# Mutating an antibody Fv against a NifU N-terminal domain protein

The target is the NIF system FeS cluster assembly NifU N-terminal domain-containing protein.

Target sequence: MGEYTDKAKDHFMNPRNVGKVDDPDGMADVSSMACGDALKLTFRVDEHERIIDAKCEVAGCVSSIASASALTEIIKGLTIEEAMNITDRHIADYLGGLPPGKTHASAMSQEALEKAIEWYKKAFSL

Starting Fv, numbered sequentially along each chain: VH: EVQLVQSGAEVKKPGSSVKVSCKASGYTFTRYAMHWVRQAPGQGLEWIGEIELRRDKIKYNQKFKDRATLTVDKSTSTAYMELSSLRSEDTAVYYCARHSHTTPEEDTVVWGQGTLVTVSS VL: DIQMTQSPSSVSASVGDRVTITCKASQSIGDWLAWYQQKPGKSPKLLIYKVGNLQSGVPSRFSDSGSGTDFTLTISSLQPEDFATYFCQQDNSYPITFGGGTKVEIK

All structures and binding effects described here are computed, and none has been measured.

## 1. Heavy-chain A33S and P104T, light-chain D91E

Heavy-chain Ala33 makes a backbone-to-backbone hydrogen bond with target Ala123 and rests against Phe124, while heavy-chain Pro104 lies on target Met27. Light-chain Asp91 hydrogen-bonds to target Ser125 and the Leu126 backbone.

The calculation strongly disfavors this variant, so the starting design remains the template. No reliable binding mode emerges. The longer glutamate may fit poorly against the target's C-terminal end, but any of the three mutations could be responsible.

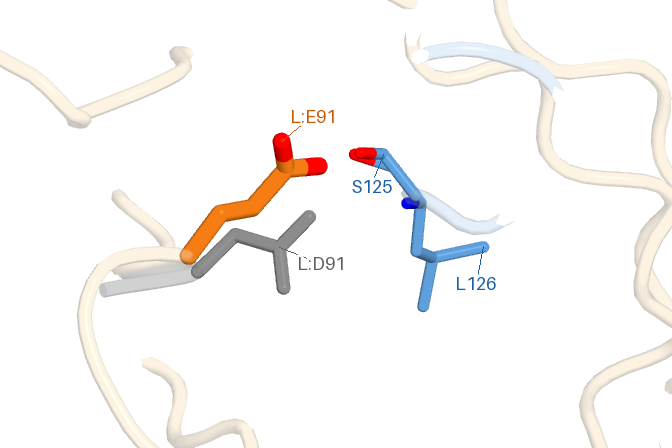
Light-chain D91E, overlaid on the template's pose near target Ser125 and Leu126, with the old side chain gray, the new one orange and target residues blue. Dashes in these pictures mark polar contacts in a single prediction; a bond that most other predictions lack is treated as absent in the text.

## 2. Light-chain Y49P

Light-chain Tyr49, a framework residue, leans on target Lys122 and hydrogen-bonds to Ser125.

Proline here is expected to help, and the variant becomes the template. Pro49 has no persistent target contact, and light-chain Lys50 and Asp91 lose their packing against target Glu118 and Ser125, respectively. Meanwhile, heavy-chain Arg54 gains contact with target Val45, Tyr120 and Phe124. The benefit may therefore be indirect, with the Fv settling differently on the target.

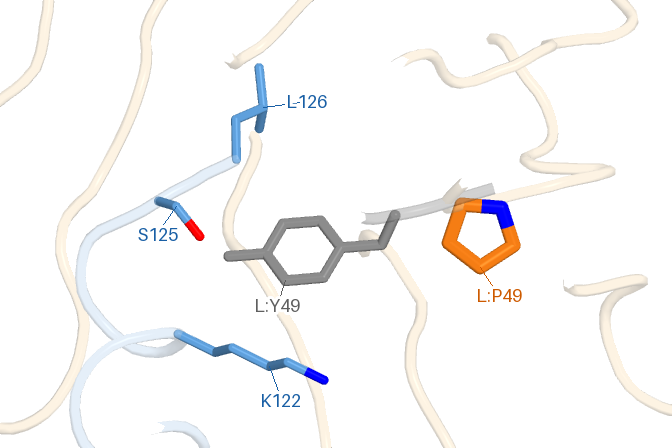
Light-chain Y49P beside target Lys122, Ser125 and Leu126.

## 3. Heavy-chain H101R and P104E

Both positions are in CDR-H3. His101 hydrogen-bonds to the backbone of target Trp119 and sits against Trp119 and Lys122. Pro104 now covers target Met27, Ala28 and Asp29.

The pair is predicted to destabilize the complex severely and is dropped. There is no dependable pose to inspect. Repulsion between the new glutamate and target Asp29 is plausible, although this variant cannot separate the two mutations.

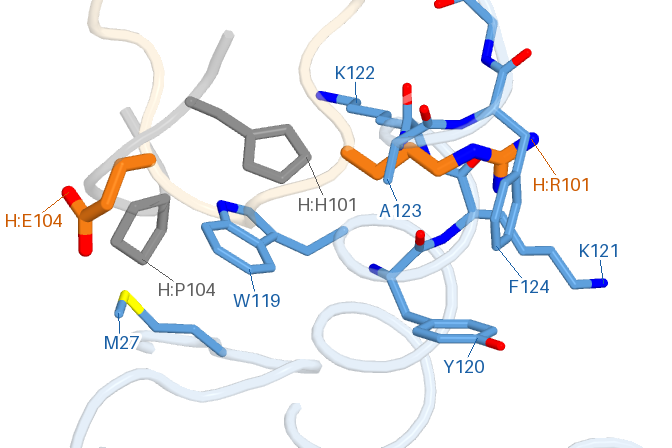
Heavy-chain H101R and P104E on the template's pose, with target Met27 and Trp119 through Ser125.

## 4. Heavy-chain P104E

Here the only residue replaced is heavy-chain Pro104, which lies along the target strand from Met27 to Asp29.

This mutation alone is expected to reduce affinity sharply, and the template stays as it is. The Fv again lacks a trustworthy placement, so P104E is enough to account for the previous result. Glutamate probably brings negative charge too near target Asp29, and losing the proline ring may also loosen CDR-H3.

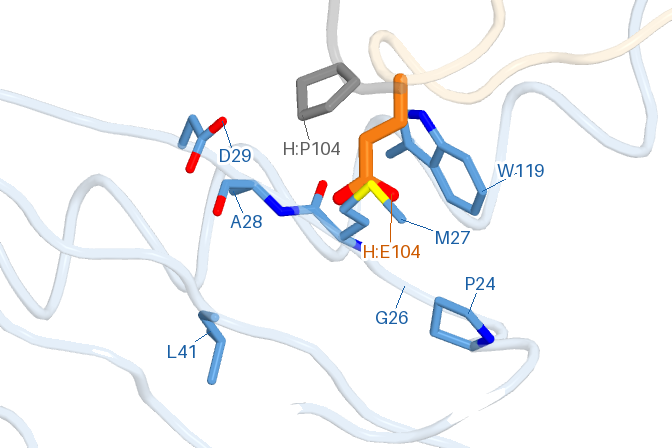
Heavy-chain P104E on the template's pose, among target residues including Met27, Ala28 and Asp29.

## 5. Heavy-chain R55F and P104E

Heavy-chain Arg55, in CDR-H2, touches target Glu49 and Phe124. Its mutation accompanies the same replacement of Pro104, over target Met27 to Asp29.

The combination is heavily disfavored by the calculation and is set aside, with no credible docking geometry. Since P104E does this by itself, we learn little about phenylalanine at position 55, except that it offers no rescue.

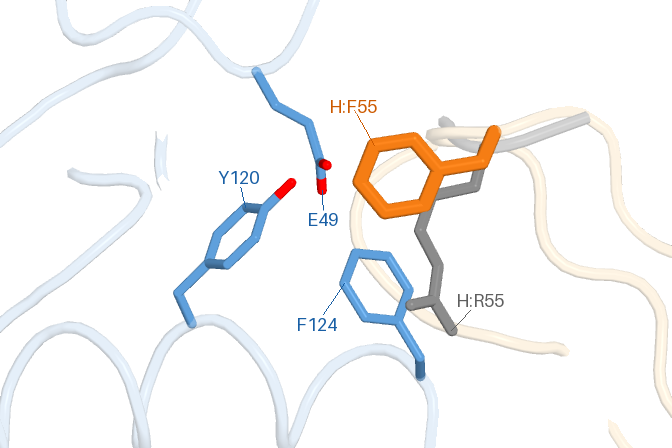
Heavy-chain R55F on the template's pose, near target Glu49, Tyr120 and Phe124.

## 6. Heavy-chain R55F, H101R and E105Y

In the template, heavy-chain Arg55 contacts target Glu49 and Phe124, and His101 contacts target Trp119 and Lys122. Heavy-chain Glu105 lies close to another acid, target Asp29.

Together these mutations are predicted to stabilize the complex, and all three are carried forward. Phe55 lies against target Asp46 and Glu47, Arg101 preserves the hydrogen bond to the target Trp119 backbone, and Tyr105 meets target Met27. Heavy-chain Lys57 also gains a hydrogen bond to the target Glu47 backbone, though heavy-chain Arg31 loses its salt bridge to target Asp23.

Relief of repulsion at position 105 is an attractive explanation, but no mutation is isolated. The result does support P104E as the main problem in variants 3 and 5.

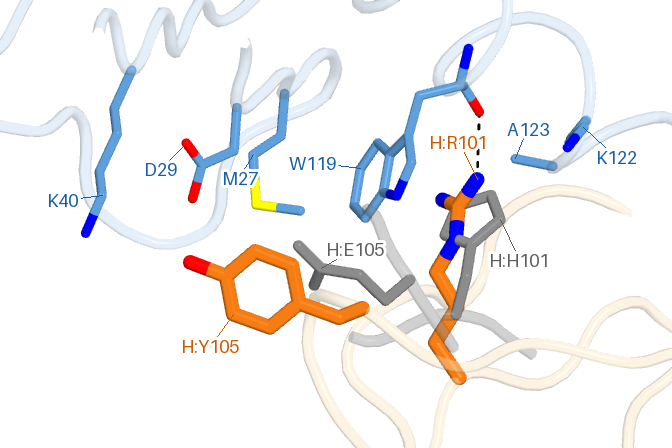
Heavy-chain H101R and E105Y with target residues including Met27, Asp29 and Trp119.

## 7. Heavy-chain R54F

Heavy-chain Arg54, in CDR-H2, forms a salt bridge with target Asp25 and a hydrogen bond to the Val45 backbone, while sitting near the like charge of target Arg44.

Phenylalanine is expected to hurt badly, so arginine stays. The variant has no well-defined pose. A phenyl ring can supply neither polar interaction, and these presumably outweigh any repulsion from target Arg44.

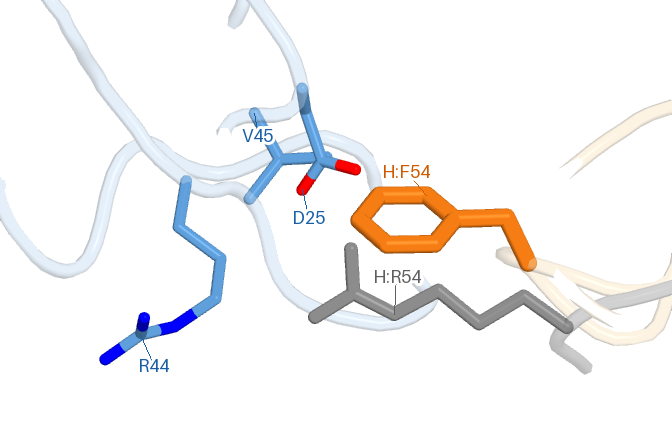
Heavy-chain R54F on the template's pose, with target Asp25, Arg44 and Val45.

## 8. Heavy-chain F29D

Heavy-chain Phe29 belongs to CDR-H1 and makes no lasting contact with the target.

The calculation favors aspartate, which joins the template. The new residue has no steady target partner either, so the contacts do not explain the gain. Phenylalanine at this position usually tucks beneath CDR-H1, and replacing it might alter the loop's shape.

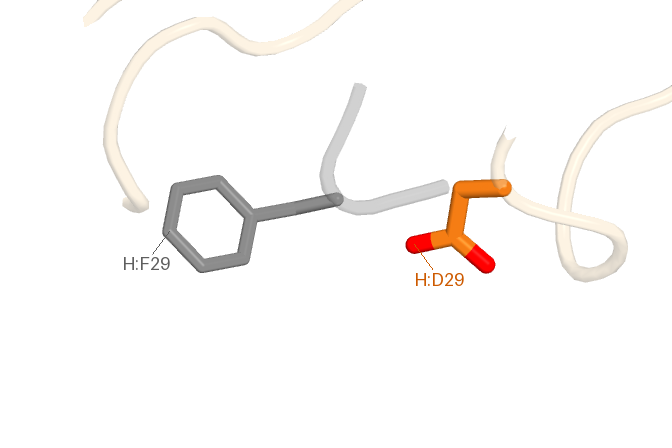
Heavy-chain F29D, with the earlier binder overlaid on the new pose and no target residue near enough to draw.

## 9. Heavy-chain H99R

At the start of CDR-H3, heavy-chain His99 hydrogen-bonds to the target Lys122 backbone and nestles against Lys122 and Ala123.

Arginine is expected to reduce affinity and is not kept. It retains that hydrogen bond, adds one to the target Leu126 backbone and shifts its packing to Ser125. However, the salt bridge from heavy-chain Asp107 to target Lys122 disappears. A long, positive side chain may disturb that charge pair at a cost the new bond cannot repay.

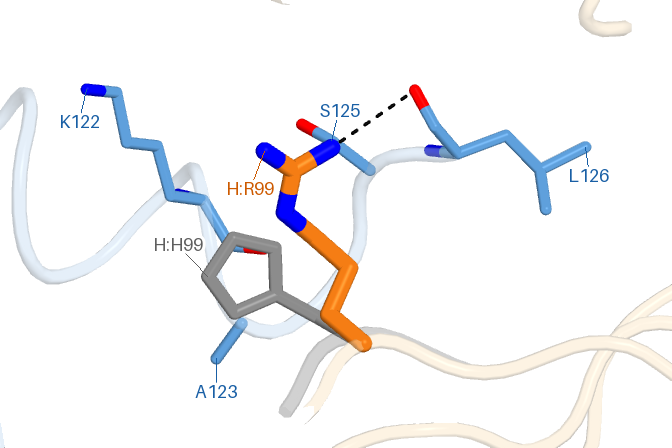
Heavy-chain H99R beside target Lys122, Ala123, Ser125 and Leu126.

## 10. Heavy-chain A33G and R101N

Heavy-chain Ala33 pairs its backbone with target Ala123 and touches Phe124. Heavy-chain Arg101 lies on target Trp119 and bonds to its backbone.

A large destabilization is predicted, and the template is unchanged. The modelled complex is too uncertain to assign contacts. Glycine removes a methyl group and adds flexibility, while asparagine may be too short to reach target Trp119; either could matter.

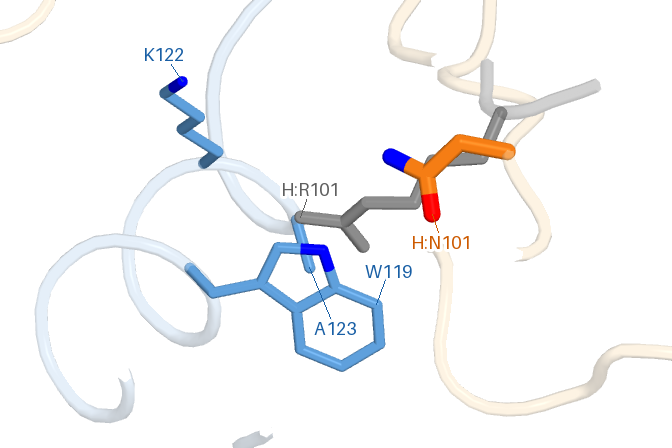
Heavy-chain R101N with target Trp119, Lys122 and Ala123.

## 11. Heavy-chain A33W and H99D

Both residues meet the end of the target's last helix, Ala33 at target Ala123 and Phe124, and His99 at target Lys122 and Ala123.

This variant is expected to hurt considerably and is discarded without yielding a convincing pose. Tryptophan may crowd the close approach of the two backbones, and aspartate cannot ordinarily donate a hydrogen bond as histidine can. Their separate effects are unknown.

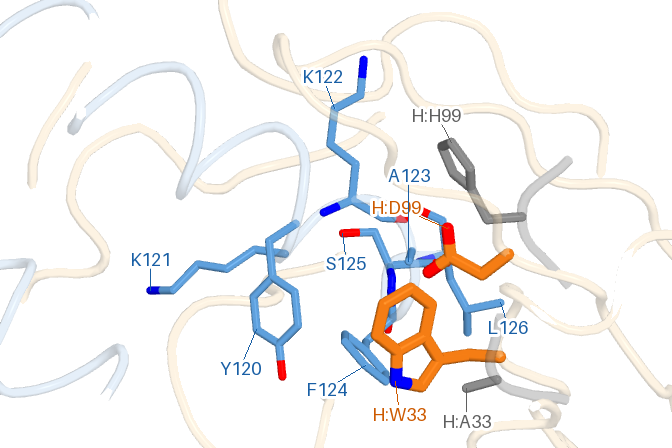
Heavy-chain A33W and H99D on the template's pose, along target Tyr120 through Leu126.

## 12. Heavy-chain A33Y, light-chain Y94W

Heavy-chain Ala33 is bonded to target Ala123 and sits against Phe124, which light-chain Tyr94 in CDR-L3 only grazes.

Predicted affinity falls steeply, so neither mutation is retained. No secure pose is found. Every variant that changes Ala33 has fared very poorly, suggesting that alanine's size suits this spot, but each also carries another mutation.

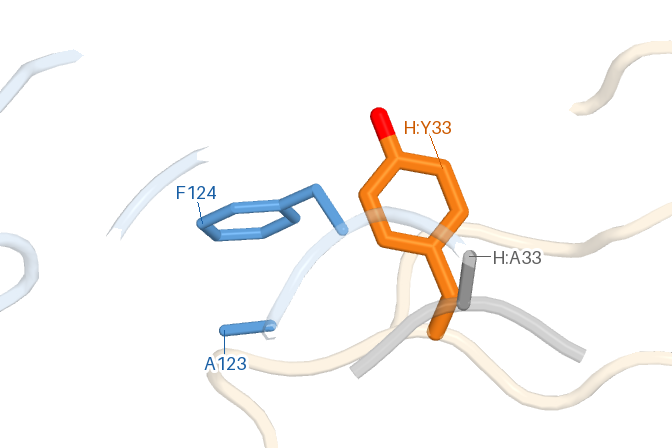
Heavy-chain A33Y next to target Ala123 and Phe124.

## 13. Heavy-chain Y32I, light-chain Q89I

Heavy-chain Tyr32, in CDR-H1, rests on target Ala123. Light-chain Gln89, in CDR-L3, contacts target Leu126.

The two mutations are expected to enhance affinity and enter the template. Ile32 merely brushes target Ala123, and Ile89 has no stable target contact. Heavy-chain Asp29, however, now forms a salt bridge and a backbone hydrogen bond with target Arg44, while also approaching the like-charged Asp23. Some CDR-H3 contacts lapse, including the Asp107 salt bridge to target Lys122. A repositioned CDR-H1 may explain the net gain, though neither mutation can be credited alone.

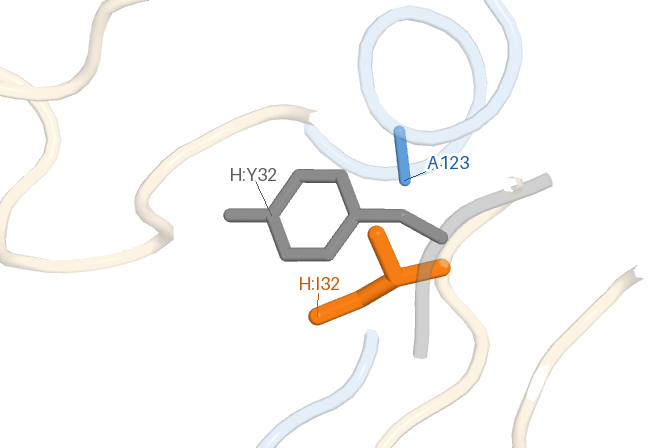
Heavy-chain Y32I beside target Ala123.

## 14. Heavy-chain D29G and T103N, light-chain Y94F

Heavy-chain Asp29 pairs with target Arg44, close to target Asp23. Heavy-chain Thr103 and light-chain Tyr94 make only glancing contact with target Trp119 and Phe124, respectively.

The calculation is essentially indifferent, and the template stands. Gly29 keeps the backbone hydrogen bond to target Arg44, Asn103 skims target Met27 and Trp119, and Phe94 has no regular partner. Heavy-chain Thr30 gains hydrogen bonds to target Pro24 and Asp25, while heavy-chain His99 loses some contacts. Losing the salt bridge may be offset by the new bonds and by reduced repulsion from target Asp23.

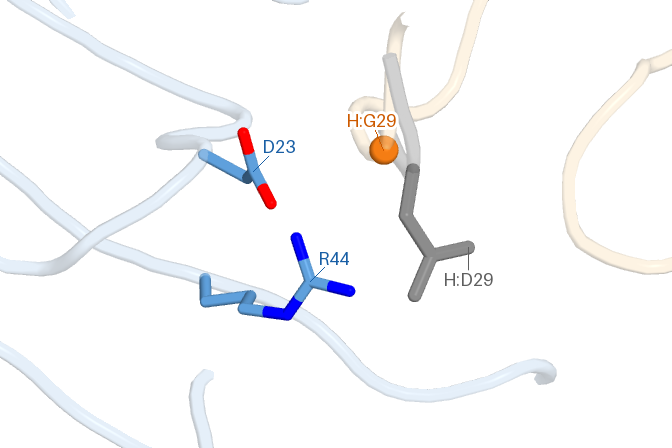
Heavy-chain D29G with target Asp23 and Arg44.

## The resulting design

The best design is variant 13, which the calculation strongly favors over the start and models with a confident interface. It carries heavy-chain F29D, Y32I, R55F, H101R and E105Y, with light-chain Y49P and Q89I.

Final sequence: VH: EVQLVQSGAEVKKPGSSVKVSCKASGYTDTRIAMHWVRQAPGQGLEWIGEIELRFDKIKYNQKFKDRATLTVDKSTSTAYMELSSLRSEDTAVYYCARHSRTTPYEDTVVWGQGTLVTVSS VL: DIQMTQSPSSVSASVGDRVTITCKASQSIGDWLAWYQQKPGKSPKLLIPKVGNLQSGVPSRFSDSGSGTDFTLTISSLQPEDFATYFCIQDNSYPITFGGGTKVEIK

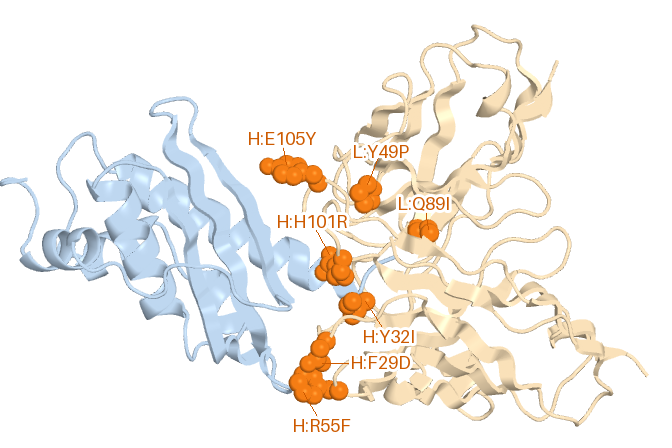
The whole final complex, with the target pale blue, the binder pale orange and side chains that differ from the start as orange spheres.

## What this target wants

The predictions favor a close fit around the target's last helix and tail, from Trp119 to Leu126. Heavy-chain Ala33 offers a small side chain and a backbone hydrogen bond, while heavy-chain His35, His99 and Arg101 and light-chain Asp91 bond to the target backbone. Nonpolar heavy-chain Val109 and light-chain Ile96 cradle target Leu126.

On the neighboring strands and loops, the favored heavy-chain residues are a positive Arg54 for target Asp25, Pro104 on target Met27, and uncharged aromatics at 55 and 105, although those aromatics are supported only as part of a group. The salt bridge from heavy-chain position 29 appears replaceable.

The clearest things to avoid, each disfavored on its own, are heavy-chain P104E, R54F and, less severely, H99R. Replacing heavy-chain Ala33 also looks risky, on the weaker evidence of combined mutations.